Which substitutions improve a nanobody against a family 2 glycosyltransferase domain?

Target, a glycosyltransferase family 2 protein from Bacillota (possibly one domain of it): MSKVSIIVPIYKVENFLGRCINSIVNQSYKNLEIILVDDGSPDKCGVMIDEYKKSDSRIISLHKKNGGLSDARNYGMKYVTGEYVFFLDSDDYIELDTIEYLVENIKKTMLT
Starting nanobody: EVQLVESGGGLVQAGGSLRLSCVASGITISDNLMAWYRQPPGNERDWVATIFYDRINYADSVKGRFTVSRDNAKNTLYLQMNSLEPEDTATYYCWDVEEMIWGQGTLVTVSS

Family 2 glycosyltransferases transfer sugar units from activated donors. The site is mostly helical, running from Gly18 to Asn26 and from Lys44 to Ser55 on the target, with Asp56 and Arg58 in loops beside it. It mixes greasy patches (Val25, Val47, Met48), an aromatic ring (Tyr52) and charges of both signs (Lys44, Glu51, Lys54, Asp56, Arg58).

In the starting model, binder residue Leu33 in CDR1 sat against target Met48, Glu51 and Tyr52. CDR2 covered the Gly18 to Asn26 stretch and Lys54 to Asp56, while CDR3 lay over Lys44, Val47, Met48 and Glu51. Framework residues Tyr37 and Trp47 reached Glu51 and Lys54.

All structures and effects here were computed, the effects from interface scores, and nothing was tested by experiment. "The parent" is the best design so far, and each variant is compared with it. Nanobody residues are numbered sequentially along the chain.

1. D31E lengthened an acidic side chain in CDR1. Asp31 had no steady contact with the target. The variant ranked far worse, and the parent was kept. The model did not settle on a reliable placement for the binder, so no contacts can be read for Glu31. The charge was unchanged, and nothing in the parent's contacts explains so large a drop.

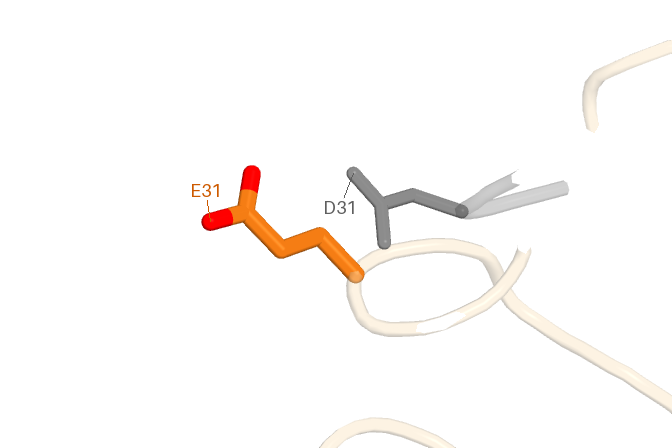
Close-up of D31E, with the old side chain in gray and the new one in orange; target residues would be blue, but none is close enough to be drawn. Each close-up shows one of several predicted models, with close polar atoms joined by dashes; only those that persist from model to model count as bonds in the text.

2. M100N replaced a CDR3 methionine that had rested against target Lys44 and Val47. This was predicted to be severely damaging, so Met100 stayed. No dependable pose came out for Asn100. A likely reason is polarity: asparagine is smaller and much less greasy, a poor partner for Val47.

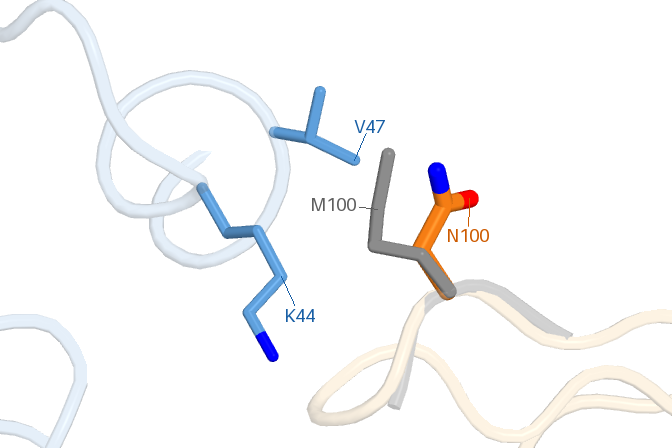
Close-up of M100N, laid onto the earlier design's pose, with target Lys44 and Val47.

3. L33F/A35R changed two CDR1 positions. Leu33 had packed against target Met48, Glu51 and Tyr52, whereas Ala35 only grazed Glu51. Predicted affinity was far lower, and neither substitution was kept. The binder's position could not be modelled with confidence. Both new side chains are bulkier, which may have been hard to fit, but the pair cannot be separated here.

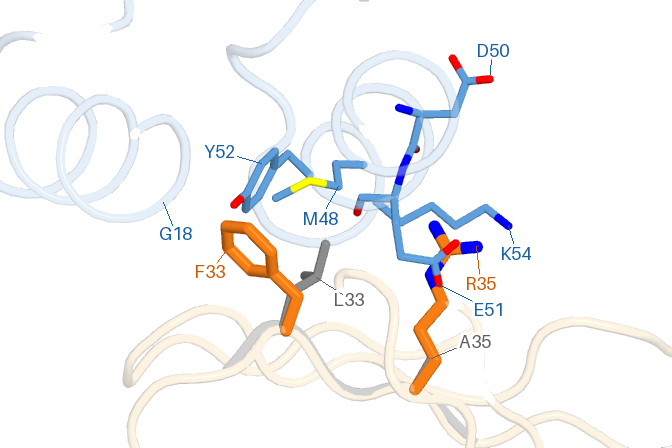
Close-up of L33F/A35R, laid onto the earlier design's pose, with target Met48, Glu51 and Tyr52 among the residues drawn.

4. L33F/A35S repeated the change at 33 but put a small, uncharged serine at 35. The old contacts were the same: Leu33 on target Met48, Glu51 and Tyr52, and Ala35 just reaching Glu51. This variant too ranked far worse, leaving the parent as it was. Again there was no trustworthy pose. Arginine's size and charge at 35 therefore cannot be the whole explanation for the previous variant, and Phe33 is a suspect in both, though it was never tried alone.

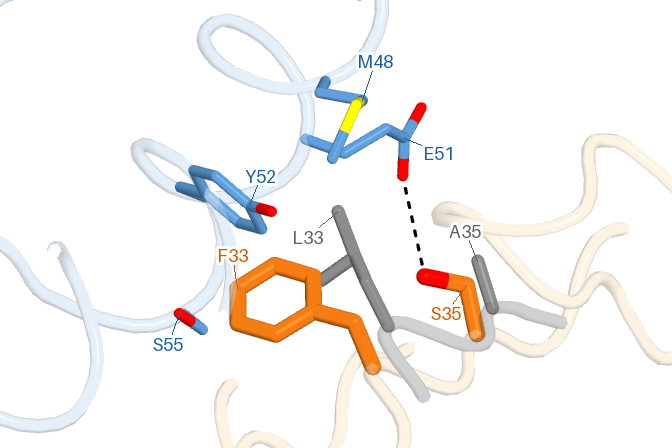
Close-up of L33F/A35S with target Met48, Glu51, Tyr52 and Ser55.

5. T50W put a large aromatic residue at the start of CDR2. Thr50 had hydrogen-bonded to target Glu51 and packed on Ser55. The substitution was predicted to be highly damaging and was dropped. The model gave no clear placement for Trp50. Size is the probable problem, since tryptophan is far larger than threonine and also gives up its hydroxyl.

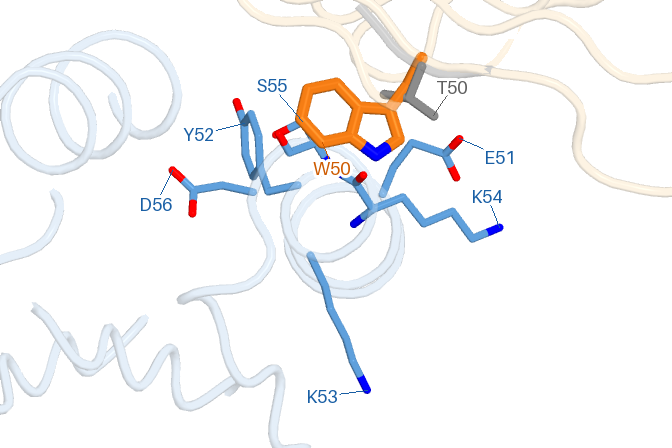
Close-up of T50W, laid onto the earlier design's pose, with target Glu51, Lys54 and Ser55 among the residues drawn.

6. F52L trimmed an aromatic side chain in CDR2. Phe52 had packed on target Gly18, Ile21, Asn22 and Tyr52. The variant was predicted to bind more tightly, and Leu52 was carried forward. The new leucine kept its contact with Tyr52 and moved onto Val25 and Ser55. Nearby, Tyr53 gained packing and a hydrogen bond with Asn26, while Thr50 exchanged its bond to Glu51 for one to the backbone of Lys54. Arg55 lost a hydrogen bond to the backbone of Val25 but was no longer close to Lys30, which has the same charge. The smaller greasy side chain may simply have let the loop settle better.

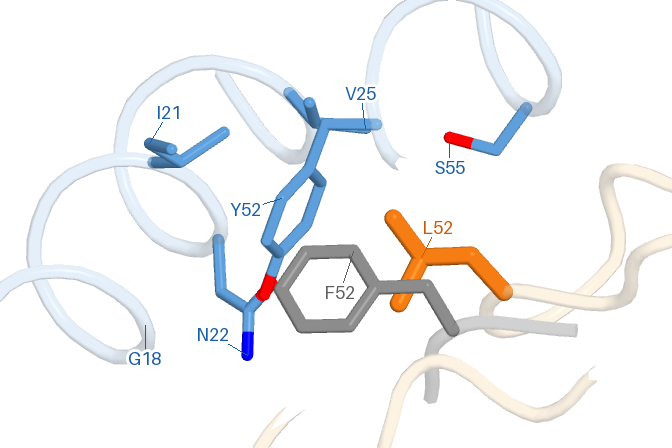
Close-up of F52L with target Gly18, Ile21, Asn22, Val25, Tyr52 and Ser55.

7. W95I replaced a CDR3 tryptophan that had covered target Val47 and Glu51. Predicted affinity was much lower, so Trp95 remained in the parent. No reliable pose was found for Ile95. Isoleucine is also greasy, so the loss probably reflects the missing size and aromatic surface rather than polarity.

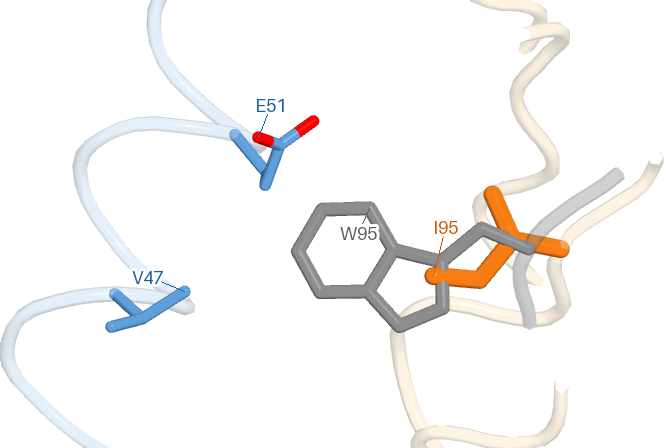
Close-up of W95I with target Val47 and Glu51.

8. T50L tested a mid-sized greasy residue at position 50 in CDR2. In the current parent, Thr50 packed on target Glu51 and hydrogen-bonded to the backbone of Lys54. The variant ranked far worse and was not kept. The model could not place it confidently. Leucine cannot make that hydrogen bond, which may have contributed, although the absence of a usable pose leaves the cause open.

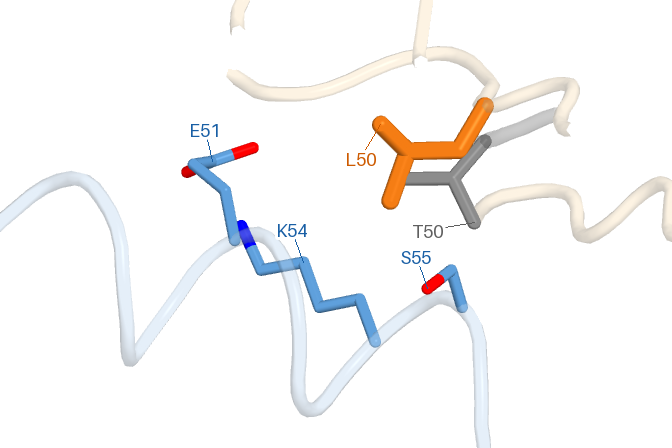
Close-up of T50L with target Glu51, Lys54 and Ser55.

9. E98N exchanged an acidic CDR3 residue for a neutral one. Glu98 had hydrogen-bonded to target Asn22 and Tyr52 and packed on Tyr52. The substitution was predicted to be advantageous, and Asn98 joined the parent. Asn98 kept only the hydrogen bond to Tyr52, while neighboring Val97 gained packing on Met48 and Thr50 lost its bond to the backbone of Lys54. Perhaps a shorter, uncharged side chain is easier to accommodate here, since the direct contacts alone do not show a gain.

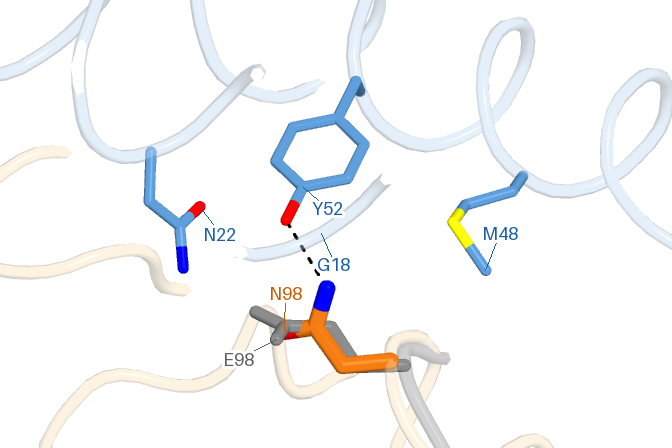
Close-up of E98N with target Gly18, Asn22, Met48 and Tyr52.

10. Y53R/N57P altered two CDR2 positions. Tyr53 had packed on target Asn22 and Asn26 and hydrogen-bonded to Asn26; Asn57 had hydrogen-bonded to the backbone of Lys54 and Ser55. Together they were predicted to bind more weakly, and both were discarded. Arg53 held on to Asn26 only by packing, and Pro57 packed on Ser55. Thr50 regained a hydrogen bond to Glu51, but Arg55 no longer packed on Val25. Proline's side chain cannot hydrogen-bond, so the lost backbone bonds are a plausible cause, though the share of each substitution is unknown.

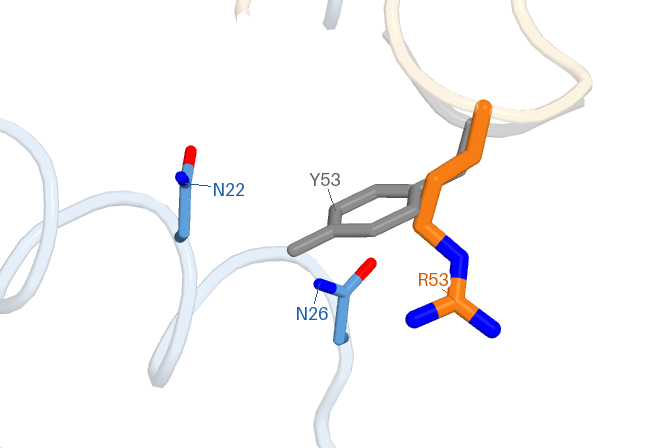
Close-up of Y53R with target Asn22 and Asn26.

11. R55Y removed a positive charge from CDR2. Arg55 had formed a salt bridge with target Asp56 and packed on it and on Val25, despite lying near the like-charged Arg58. The variant ranked far worse, and Arg55 was retained. Tyr55 was hardly short of contacts: it packed on Val25, Asp56 and Arg58 and hydrogen-bonded to Arg58 and to the backbone of Val25. Losing the opposite charge that faced Asp56 is the likeliest reason.

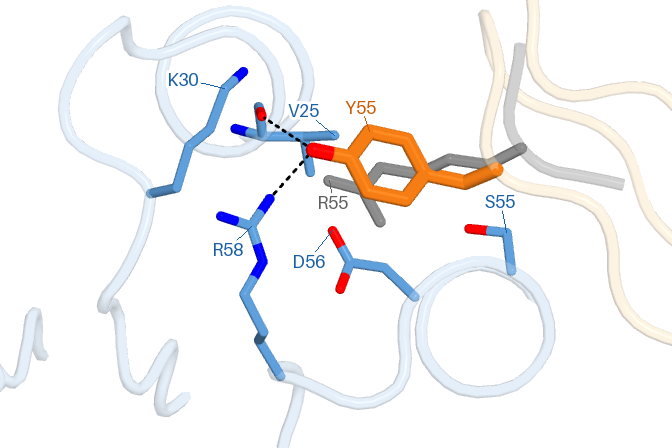
Close-up of R55Y with target Val25, Lys30, Ser55, Asp56 and Arg58.

12. D31E/Y53F paired a CDR1 substitution with one in CDR2. The backbone of Asp31 had hydrogen-bonded to target Asn22, while Tyr53 had packed on Asn22 and Asn26 and hydrogen-bonded to Asn26. The pair was predicted to be advantageous, and both became part of the parent. Glu31 kept the same backbone bond. Phe53 gave up the hydrogen bond but packed on Val25 as well as both asparagines, and greasier packing may have compensated. Elsewhere, Arg55 lost its packing on Val25 and Met100 its packing on Val47. The credit cannot be divided between the two.

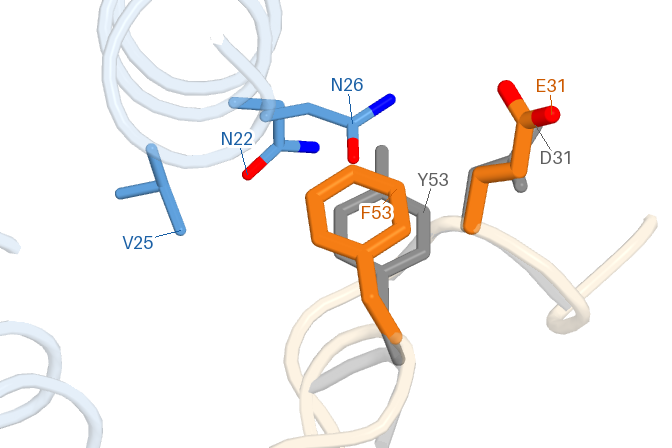
Close-up of D31E/Y53F with target Asn22, Val25 and Asn26.

13. A35I/F53I introduced isoleucine in both CDR1 and CDR2. Ala35 had only just reached target Glu51, and Phe53 had packed on Asn22, Val25 and Asn26. The variant was predicted to be strongly damaging, so neither was adopted. Ile35 now packed on Glu51, but Ile53 made only slight contact with Asn26. Tyr37 also lost its packing on Glu51, and Leu52 its packing on Val25. Isoleucine lacks the broad aromatic face of phenylalanine, which may account for part of the loss, with the bulk added at 35 as another candidate.

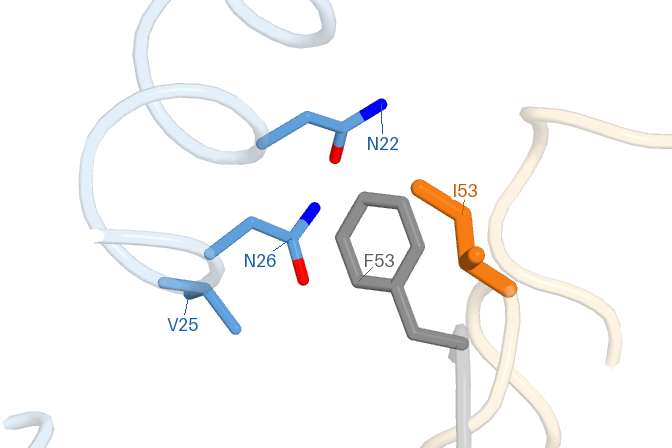
Close-up of F53I with target Asn22, Val25 and Asn26.

14. F53Y/N98D restored tyrosine in CDR2 and placed an acid in CDR3. Phe53 had packed on target Asn22, Val25 and Asn26, and Asn98 had hydrogen-bonded to Tyr52. Predicted affinity fell a long way, and the parent was unchanged. Tyr53 packed only on Asn22, while Asp98 kept its bond to Tyr52. Leu52 lost Val25, and Arg55 no longer packed on Asp56. The reduced packing around position 53 fits a weaker interface but hardly explains so large a drop, and the two effects cannot be separated.

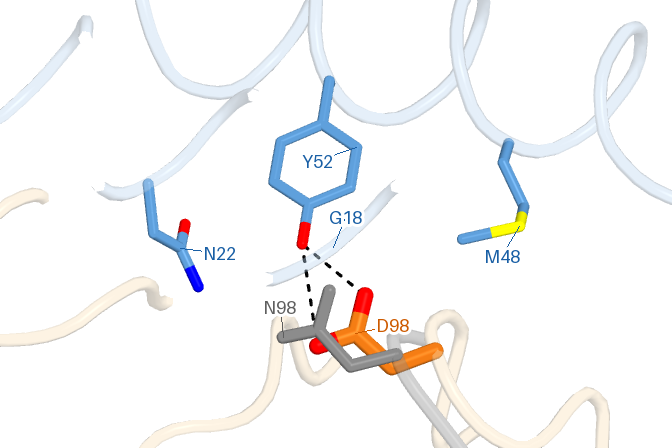
Close-up of N98D with target Gly18, Asn22, Met48 and Tyr52.

15. T50I/E99D combined a CDR2 substitution with a conservative one in CDR3. Thr50 had made only marginal contact with target Glu51, Lys54 and Ser55, and Glu99 had no steady contact. The variant ranked better, and both substitutions were carried forward. Ile50 packed on all three of those residues, and Met100 regained Val47, although Tyr37 lost its packing on Glu51. Asp99 still touched nothing steadily. Fuller greasy packing from Ile50 is a reasonable explanation, but E99D was never tested apart from it.

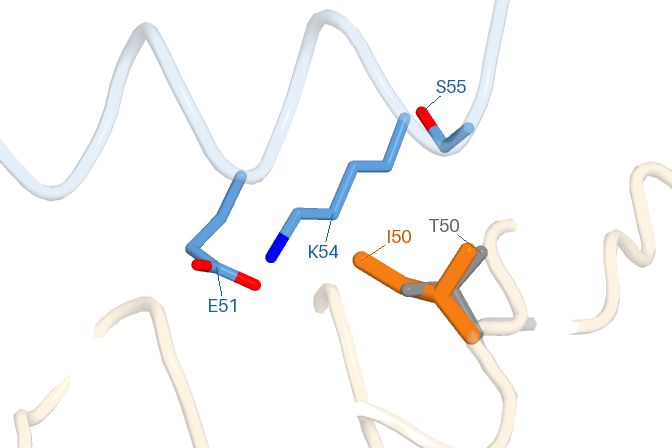
Close-up of T50I with target Glu51, Lys54 and Ser55.

16. W95K/N98F changed two CDR3 residues. Trp95 had packed on target Val47 and Glu51, and Asn98 had hydrogen-bonded to Tyr52. The pair was predicted to be severely damaging and was rejected. Lys95 formed a salt bridge with Glu51, and Phe98 packed on Gly18, Arg19 and Asn22, but Val97 lost Met48. One new salt bridge apparently did not make up for the lost tryptophan surface and the bond to Tyr52, though which substitution hurt more is unclear.

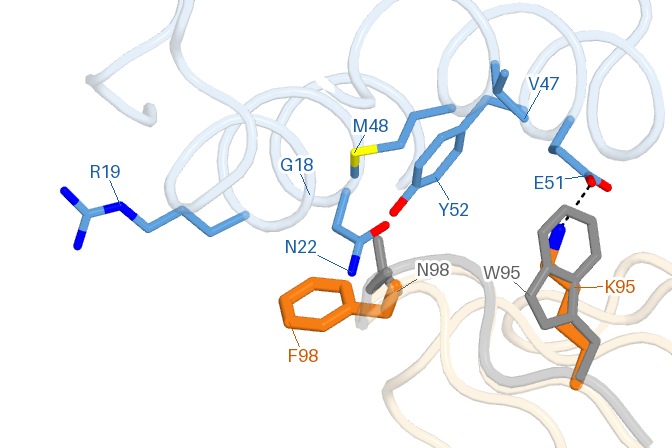
Close-up of W95K/N98F with target Asn22, Val47, Glu51 and Tyr52 among the residues drawn.

The best design was therefore the variant from paragraph 15. It carries D31E, T50I, F52L, Y53F, E98N and E99D, and ranks far better than the starting nanobody.

Final nanobody: EVQLVESGGGLVQAGGSLRLSCVASGITISENLMAWYRQPPGNERDWVAIILFDRINYADSVKGRFTVSRDNAKNTLYLQMNSLEPEDTATYYCWDVNDMIWGQGTLVTVSS

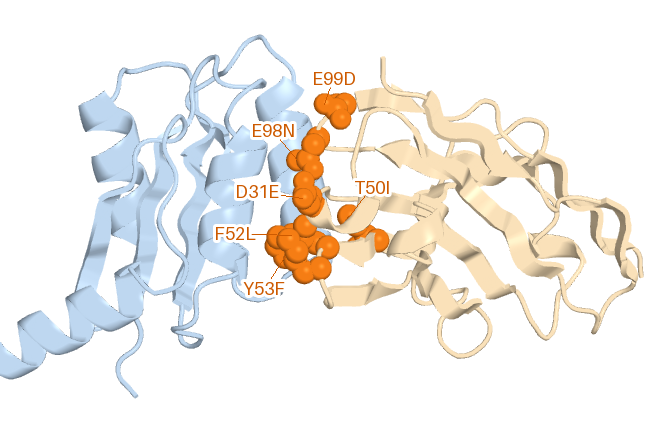
The whole final complex, with the target in pale blue, the binder in pale orange, and the side chains that differ from the start as orange spheres.

What does this target want from a binder? In CDR3, the predictions favor a large aromatic at 95 over target Val47 and Glu51, as both replacements for Trp95 went with heavy losses, one of them alone. They also favor a greasy, flexible Met100 near Lys44 and Val47, rather than a polar asparagine. At 98, neutral asparagine bonded to Tyr52 did better than glutamate; aspartate and phenylalanine fared badly there, but only alongside other changes.

In CDR2, the predictions favor leucine over phenylalanine at 52 and a positive charge at 55 to face Asp56. Position 53 seems to suit an aromatic that packs on Asn22, Val25 and Asn26, with phenylalanine the best seen, though always in paired variants. Asn57 is worth keeping for its hydrogen bonds to the backbone of Lys54 and Ser55, with the same caution. Position 50 is selective: isoleucine was favorable beside E99D, while tryptophan and leucine failed in earlier parents. Greasiness alone is therefore not a safe guide there.

In CDR1, keeping Leu33 against Glu51 and Tyr52 and a small Ala35 looks prudent, although neither was isolated. Glu31 depends on context, having failed alone and later succeeded with Phe53. Above all, the predictions advise against trading well-packed or charge-matched side chains for new contacts: Tyr55 and Lys95 both found partners, yet their variants ranked far worse.